The target is a DUF3124 domain-containing protein from Cyanophyceae, possibly a single domain of it. The site comprises several strands and their adjoining loops.

Target sequence: MPSLRPIWLCGLLLTTSVGFLSLDGSPAIARRREAPKVVRVTDVQLQSENIAGVWYHRLTGRVRNETATPARNVQIYYEIYDPTSQRLLEAGSTQLRNRVINSEGEAEFLVIPNTGGHVKITLVEWLSGDREYRSFQQMQEFPQ

Starting 87-residue minibinder: MSEEDRRLMDEFAEENTKIAREEFGKKAKIEMVKDGKTTYYYLTNVDQDDALSVFREMASEVRDSQGFLVKVVFDGSDATIILQFVQ

Folding the sequences together gives this model.
């Protein structure tokens, strides 16, 4: 039964009280540096269409693995804001169809959000070298 | 979806709704919907102040698996968390 996980996922949802937020990256020391090599999102577009009174939204983009190692289990975090009020309307996390992006490789993603507005890509996470999750706080609005 | 599958999903949703109300408030509710190969889990009536941390935890919990999308949608002071799973 493919529902082996649904109860546990619902349990995880419900038993995760406010836990630790791993918000604290190391404070940056001011230094002259090359741009870090990361997994990066580009070419982000959110298209919205009203069909018969119903709004439909499509969020697309590309992901490039700038690192020297394969990136697995890539997760892309996005936020959608109301352009006028700047209120947060939606946040989401999506996984790629590609389980692995090799070094210098690219992949595309498609998300169907519930809302439209201004899009920010906030965070990219990936498993580097099968051992360690890494992240990039991209915090980039699109279009630029 | 068979009648038995529907009944099992409803039972799980009811059990998890009780847990959700302890964690997220008396109005919280779990619903499950299956549409083709995709299963949707809705956690509704979550307090806006709690929603982002719950969303982040859920996204972290599924990162080693495939086929998941997690999102949170805000409506005034309330939020709905949606977990999608494609088999």
């Amino acid at each position: 039964m493919p529902s082996l996980r649904p109860i546990w996922l619902c349990g995880l949802l419900l038993t995760t009280s406010v836990g630790f937020l791993s918000l604290d990256g190391s404070p940056a020391i001011a230094r002259r540096r090359e741009a870090p090599k990361v997994v990066r999102v580009t070419d982000v577009q959110l298209q919205s269409e009203n069909i018969a009174g119903v709004w439909y939204h499509r969020l697309t983009g590309r992901v490039r693995n700038e690192t020297a190692t394969p990136a697995r289990n890539v997760q892309i975090y996005y936020e959608i804001y109301d352009p006028t009020s700047q209120r947060l309307l939606e946040a989401g996390s999506t996984q790629l169809r590609n389980r692995v992006i090799n070094s210098e490789g690219e992949a595309e993603f498609l998300v169907i959000p519930n809302t439209g507005g201004h899009v920010k890509i906030t965070l990219v996470e990936w498993l580097s070298g099968d051992r360690e999750y890494r992240s990039f706080q991209q915090m980039q609005e699109f279009p630029q | 979806m068979s009648e038995e599958d529907r009944r099992l999903m409803d039972e799980f949703a009811e059990e998890n709704t009780k847990i959700a109300r302890e964690e997220f408030g008396k109005k919280a509710k779990i619903e499950m919907v299956k549409d083709g190969k995709t299963t949707y889990y809705y956690l509704t009536n979550v307090d806006q102040d709690d929603a982002l941390s719950v969303f982040r935890e859920m996204a972290s919990e599924v990162r080693d698996s495939q086929g998941f999308l997690v999102k949170v949608v805000f409506d005034g002071s309330d939020a709905t968390i949606i977990l999608q799973f494609v088999q």

The binder's third strand paired with target Leu89, Ala91 and Ser93, while its second helix and the following loop met target Tyr77, Gln95 and Tyr133. All structures and outcomes were computed, not measured experimentally. Below, residues are the binder's unless marked as the target's.

## Design 1

The edits were Val62 to Gln, Arg63 to Tyr and Lys71 to Ser. The original residues hydrogen-bonded to target Gln95, Tyr133, and Ile112 and Asn114, respectively. The modelled interface deteriorated sharply. No reliable pose emerged, leaving the cause unresolved.

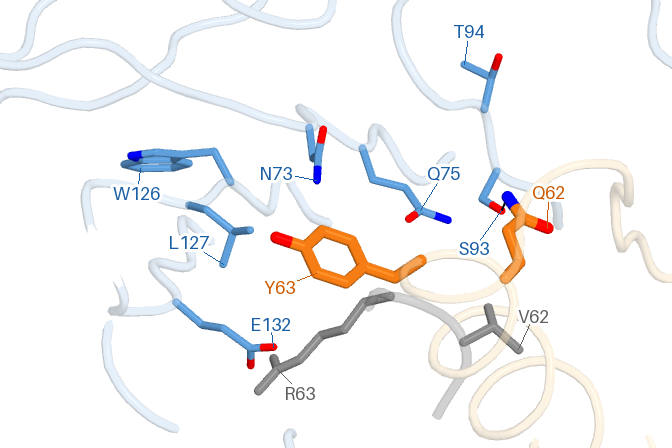
Arg63 to Tyr and Val62 to Gln near target Asn73, Gln75 and Trp126, with old side chains gray, new ones orange and target residues blue. These views use one predicted model apiece and draw its polar contacts as dashes; a bond that most other predictions lack is treated as absent in the text.

## Design 2

Asn16 to Glu, Gly67 to Asp and Leu83 to Glu came together. Only Gly67 had a firm contact, a backbone hydrogen bond to target Gln95. The modelled interaction got weaker. The binder shifted, and both Asp67 and Phe68 lacked their positions' Gln95 bonds, suggesting the loop needed glycine's flexibility.

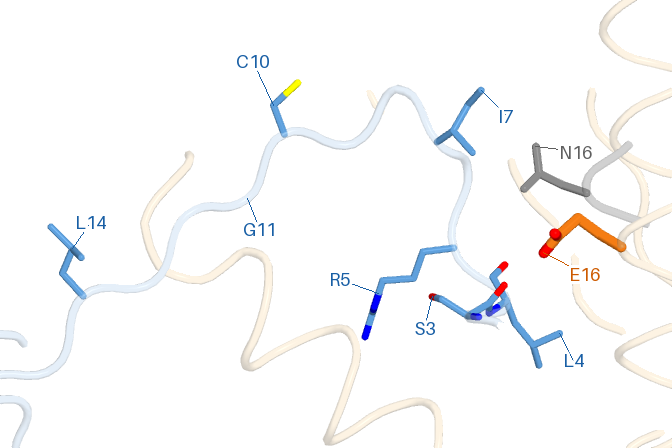
Asn16 to Glu near target Arg5 and Gly11.

## Design 3

Gly67 to Tyr revisited that Gln95 partner, alongside Glu23 to Leu, which had grazed target Leu14, and Gln48 to Asn, which lacked stable contacts. These edits were predicted to be harmful. Leu23 settled against Leu14, but Tyr67 lost the backbone bond, perhaps the greater cost.

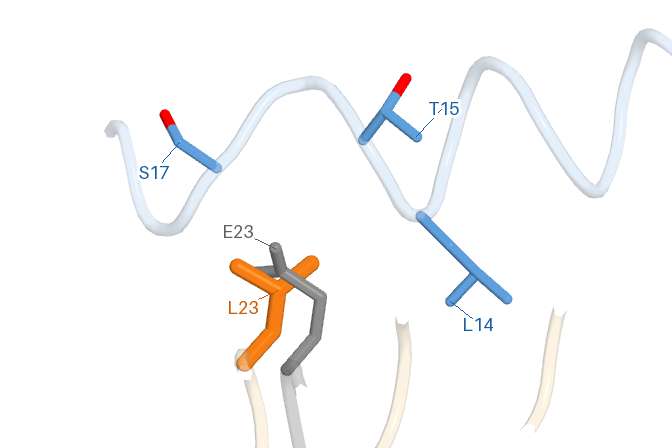
Glu23 to Leu beside target Leu14.

## Design 4

Arg63 to Ile and Asp64 to Pro replaced partners of target Tyr133, and Phe68 to Val replaced a backbone partner of target Gln95. The predicted harm was large. The binder moved and all these hydrogen bonds disappeared, possibly because proline and branched side chains constrained the backbone around the loop.

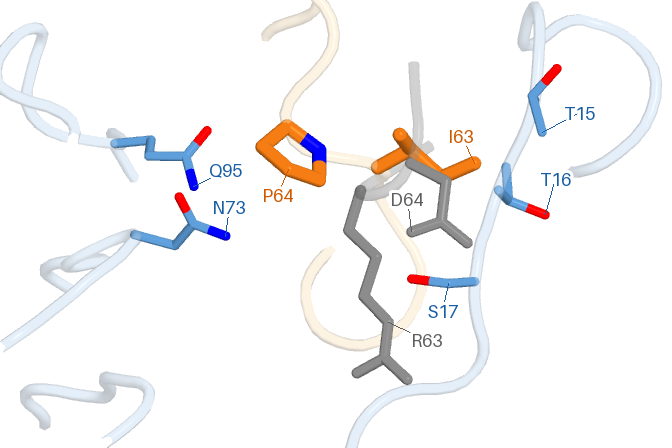
Arg63 to Ile and Asp64 to Pro near target Asn73 and Gln95, with the old binder overlaid on the new pose.

## Design 5

This design combined Leu52 to Ile, Val62 to Ile and Lys71 to Tyr, at positions touching target Leu88, Gln95, and Ile112 and Asn114, respectively. The modelled interaction got much weaker. In a shifted pose, Ile62 kept its bond, Ile52 lost contact and Tyr71 lay against target Glu90. Losing lysine's hydrogen bonds probably contributed.

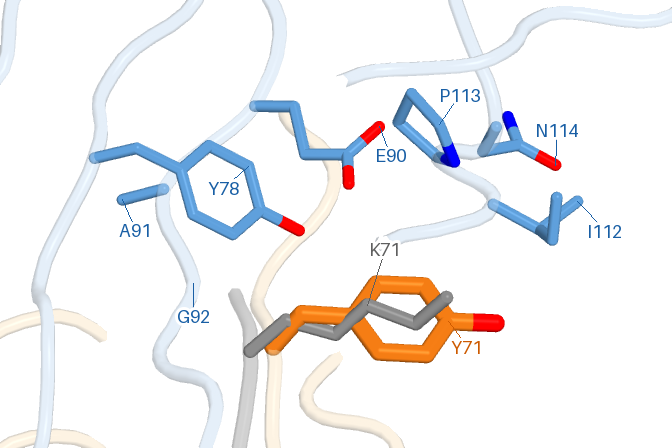
Lys71 to Tyr among target Glu90, Ile112 and Asn114.

## Design 6

The edits were Phe12 to His, Phe55 to Glu and Met58 to Leu. Phe12 had touched target Ile7, Met58 had brushed target Leu13, and Phe55 had covered target Tyr77 and Ala91 through Ser93. The modelled interface deteriorated severely. No dependable pose remained; burying a charge on that largely nonpolar patch may have been costly.

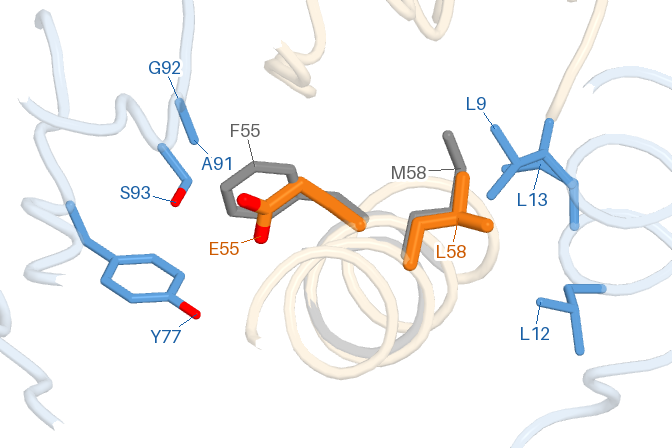
Phe55 to Glu and Met58 to Leu, overlaid on the earlier pose near target Leu13, Tyr77 and Ala91.

## Design 7

Asp64 to Val and Phe68 to Met altered partners of target Tyr133 and Gln95, while Ile19 to Phe altered a noncontacting position. The set was predicted to be very harmful. The binder shifted and both polar links vanished. Valine cannot replace aspartate's side-chain hydrogen bonding, a plausible contributor.

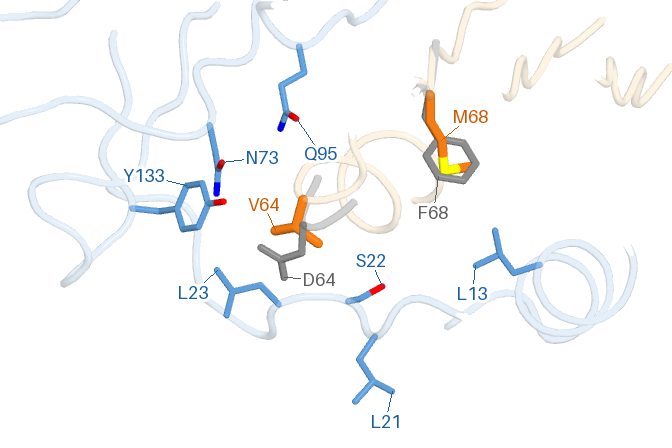
Asp64 to Val and Phe68 to Met near target Gln95 and Tyr133, with the old binder overlaid on the new pose.

## Design 8

Leu52 to Phe, Val62 to His and Lys71 to Tyr returned to the positions contacting target Leu88, Gln95, Ile112 and Asn114. A far weaker modelled interaction resulted. The pose changed, with Phe52 additionally reaching target Ala91 and His62 reaching target Trp8. This packing apparently could not offset lost hydrogen bonds, including Lys71's.

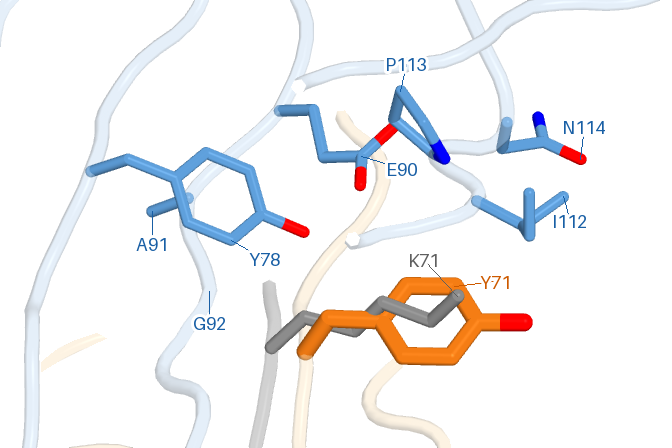
Lys71 to Tyr near target Tyr78, Glu90 and Asn114.

## Design 9

Arg63 to Tyr, at the target Tyr133 contact, accompanied Glu57 to Leu and Glu61 to Met, where contact had been slight or absent. The modelled interface deteriorated greatly. Tyr63 bonded to the backbones of target Asn73 and Trp126, and the other new residues met the target's hydrophobic N-terminal stretch. However, the binder shifted, and Asp64 and Gly67 lost their original bonds, which may have mattered more.

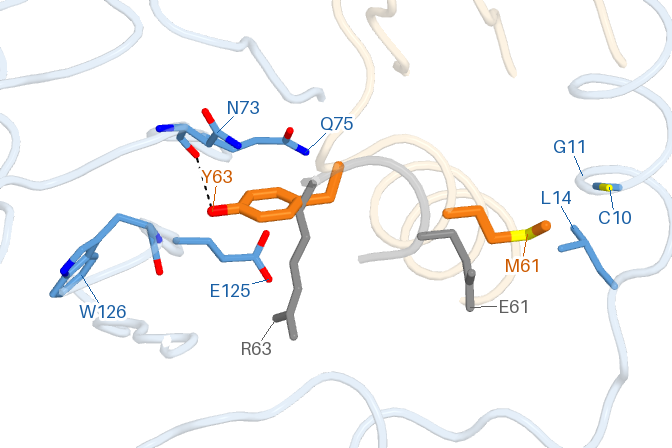
Arg63 to Tyr and Glu61 to Met near target Cys10, Asn73 and Trp126.

## Design 10

The edits were Asp50 to Val, Phe68 to Gln and Val73 to Tyr. Asp50 had no lasting contact, Phe68 bonded to target Gln95, and Val73 rested against target Glu90 and Asn114. The predicted effect was strongly harmful. Without a credible pose, disturbance of the pairing strand was only a guess.

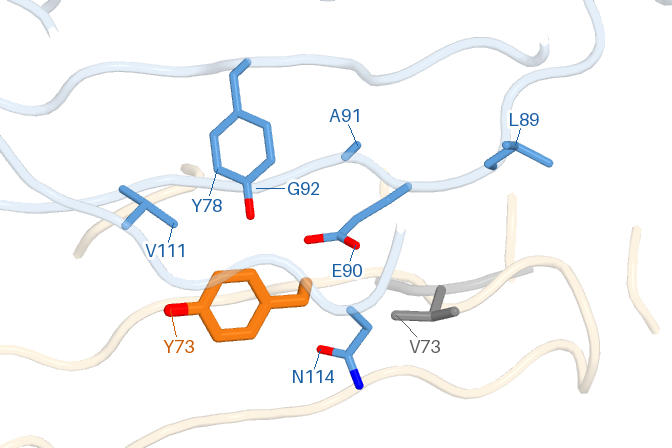
Val73 to Tyr, overlaid on the earlier pose near target Glu90 and Asn114.

## Design 11

Phe12 to Met, Glu57 to Thr and Gly67 to Leu changed residues touching target Ile7, Thr16 (faintly) and Gln95. The modelled interaction weakened drastically. In the displaced binder, Leu67 met target Trp8 and Leu9 instead. Like aspartate and tyrosine, leucine lost the Gln95 bond, supporting a need for glycine.

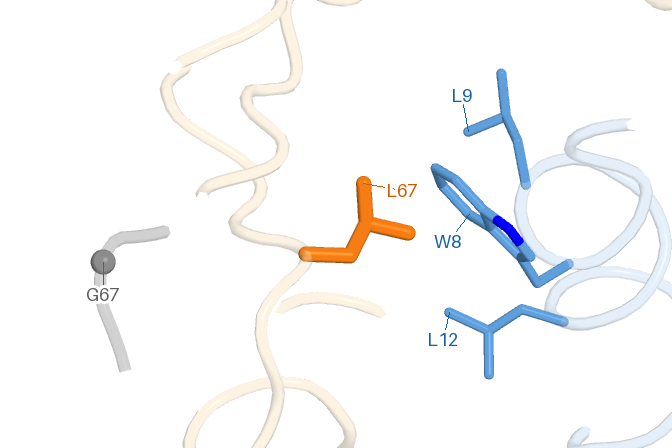
Gly67 to Leu near target Trp8 and Leu9, with the old binder overlaid on the new pose.

## Design 12

Lys26 to Asp, Lys29 to Arg and Glu61 to Met all involved residues without persistent target contacts. They were predicted to be harmless but offered no gain, so the starting design remained the current lead. The pose shifted, yet the new side chains stayed unengaged. Met61 alone therefore seemed unlikely to explain design 9.

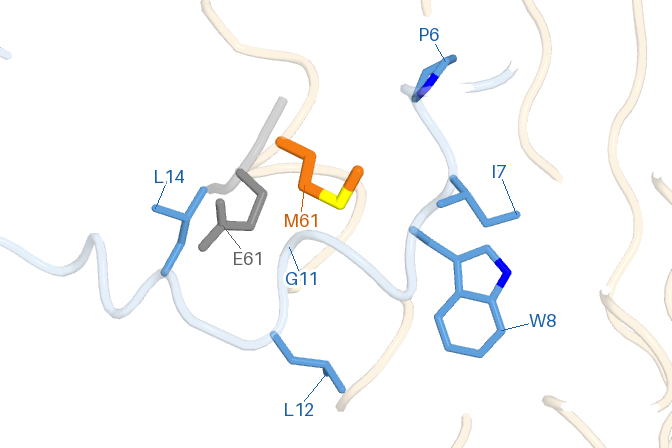
Glu61 to Met near target Trp8 and Gly11.

## Design 13

Phe55 to Met changed the residue covering target Tyr77 and Ala91 through Ser93, while Met32 to Ile and Gln48 to Glu changed noncontacting positions. The modelled interface improved, and this became the current lead. Met55 retained Tyr77, Ala91 and Gly92, and Glu48 just reached target Arg87. A flexible nonpolar side chain and complementary charge may both have helped, though neither was tested alone.

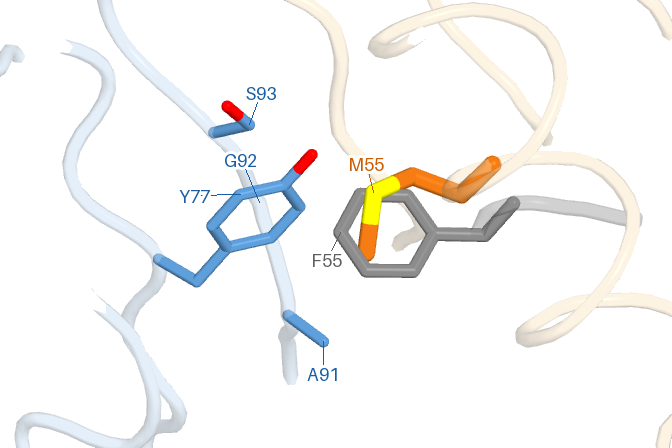
Phe55 to Met against target Tyr77, Ala91 and Gly92.

## Design 14

The current lead received Phe24 to Leu, Ser65 to Tyr and Leu69 to Glu. Phe24 by then lacked stable contact, Ser65's backbone bonded to target Gln95, and Leu69 touched target Thr94 and Val111. The modelled interaction got stronger, and all three edits were carried forward. The pose shifted, Tyr65 preserved the backbone bond, and Glu69 hydrogen-bonded to Thr94. Pairing a carboxylate with threonine's hydroxyl was a plausible, unisolated benefit.

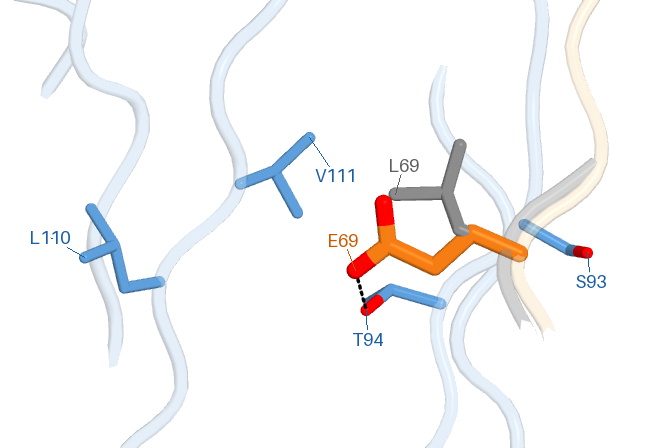
Leu69 to Glu near target Thr94 and Val111.

## Design 15

Glu48 to Gln altered a residue that formed a salt bridge with target Arg87 in the current lead. Met9 to Phe and Lys26 to Ser altered noncontacting positions. The combination was predicted to be harmful. Phe9 merely grazed target Leu4 and neutral Gln48 lost Arg87, suggesting the charge was useful.

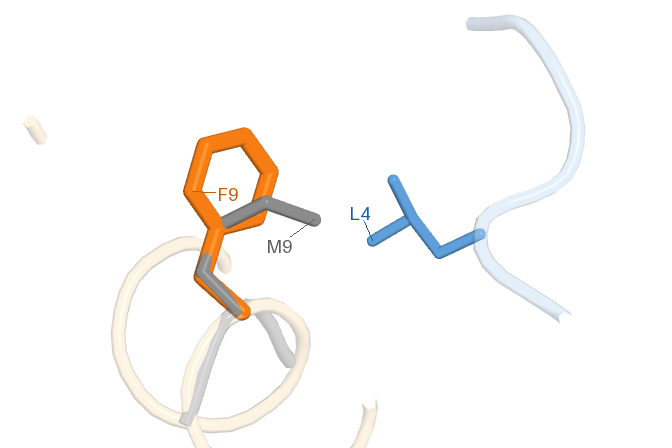
Met9 to Phe near target Leu4, with the old binder overlaid on the new pose.

## Design 16

Phe68 to Gln, Lys71 to His and Val72 to Met changed third-strand partners of target Gln95, Ile112 and Asn114, and Ala91, respectively. The modelled interface deteriorated steeply. Backbone bonds at 68 and 72 survived, but Met72 lost its packing against Ala91 and His71 bonded to target Tyr78 instead. Losing lysine's contacts was again a likely factor.

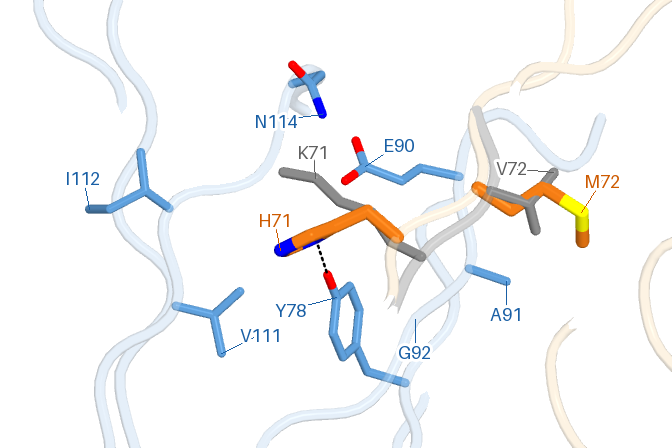
Lys71 to His and Val72 to Met near target Tyr78, Ala91 and Asn114.

## Design 17

The edits were Ala59 to Ser, Asp64 to Tyr and Phe68 to His. Ala59 had contacted target Gln75 and Tyr77, Asp64 target Tyr133, and Phe68 target Gln95. The modelled interaction weakened. Ser59 added a hydrogen bond to target Ser93 and His68 one to Gln75, but these apparently did not make up for the original bonds lost at 64 and 68.

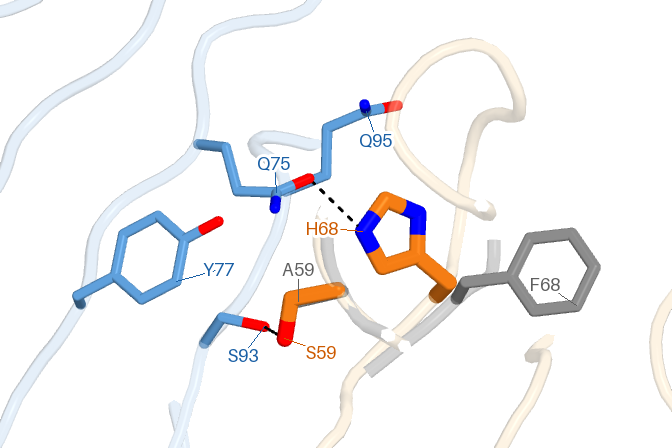
Ala59 to Ser and Phe68 to His near target Gln75, Ser93 and Gln95.

## What the target wants

Design 14 was best overall, with a confidently predicted interface. It carried Phe24 to Leu, Met32 to Ile, Gln48 to Glu, Phe55 to Met, Ser65 to Tyr and Leu69 to Glu.

Final sequence: MSEEDRRLMDEFAEENTKIAREELGKKAKIEIVKDGKTTYYYLTNVDEDDALSVMREMASEVRDYQGFEVKVVFDGSDATIILQFVQ

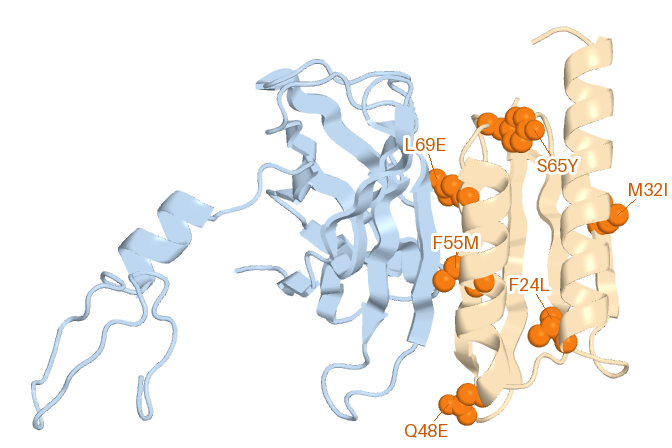
The final complex, with the target pale blue, the binder pale orange and side chains differing from the start as orange spheres.

The predictions favored preserving backbone pairing from Val70, Val72 and Phe74 to target Ser93, Ala91 and Leu89, along with the backbone bonds converging on target Gln95 from positions 62, 65, 67 and 68. Around this framework they favored flexible, nonpolar Met55 over target Ala91 and Gly92, small Ala59 against target Tyr77, and Glu69 bonding to target Thr94. Glu48 and Arg56 supplied opposite charges for target Arg87 and Glu79.

Every design replacing Val62, Arg63, Asp64, Gly67, Phe68 or Lys71 fared worse, although grouped edits left individual blame uncertain. The models thus favored keeping glycine in the loop, Arg63 and Asp64 at target Tyr133, and lysine's long hydrogen-bond donor at target Ile112 and Asn114. They argued against a charge at position 55, and against trading established hydrogen bonds for extra hydrophobic packing.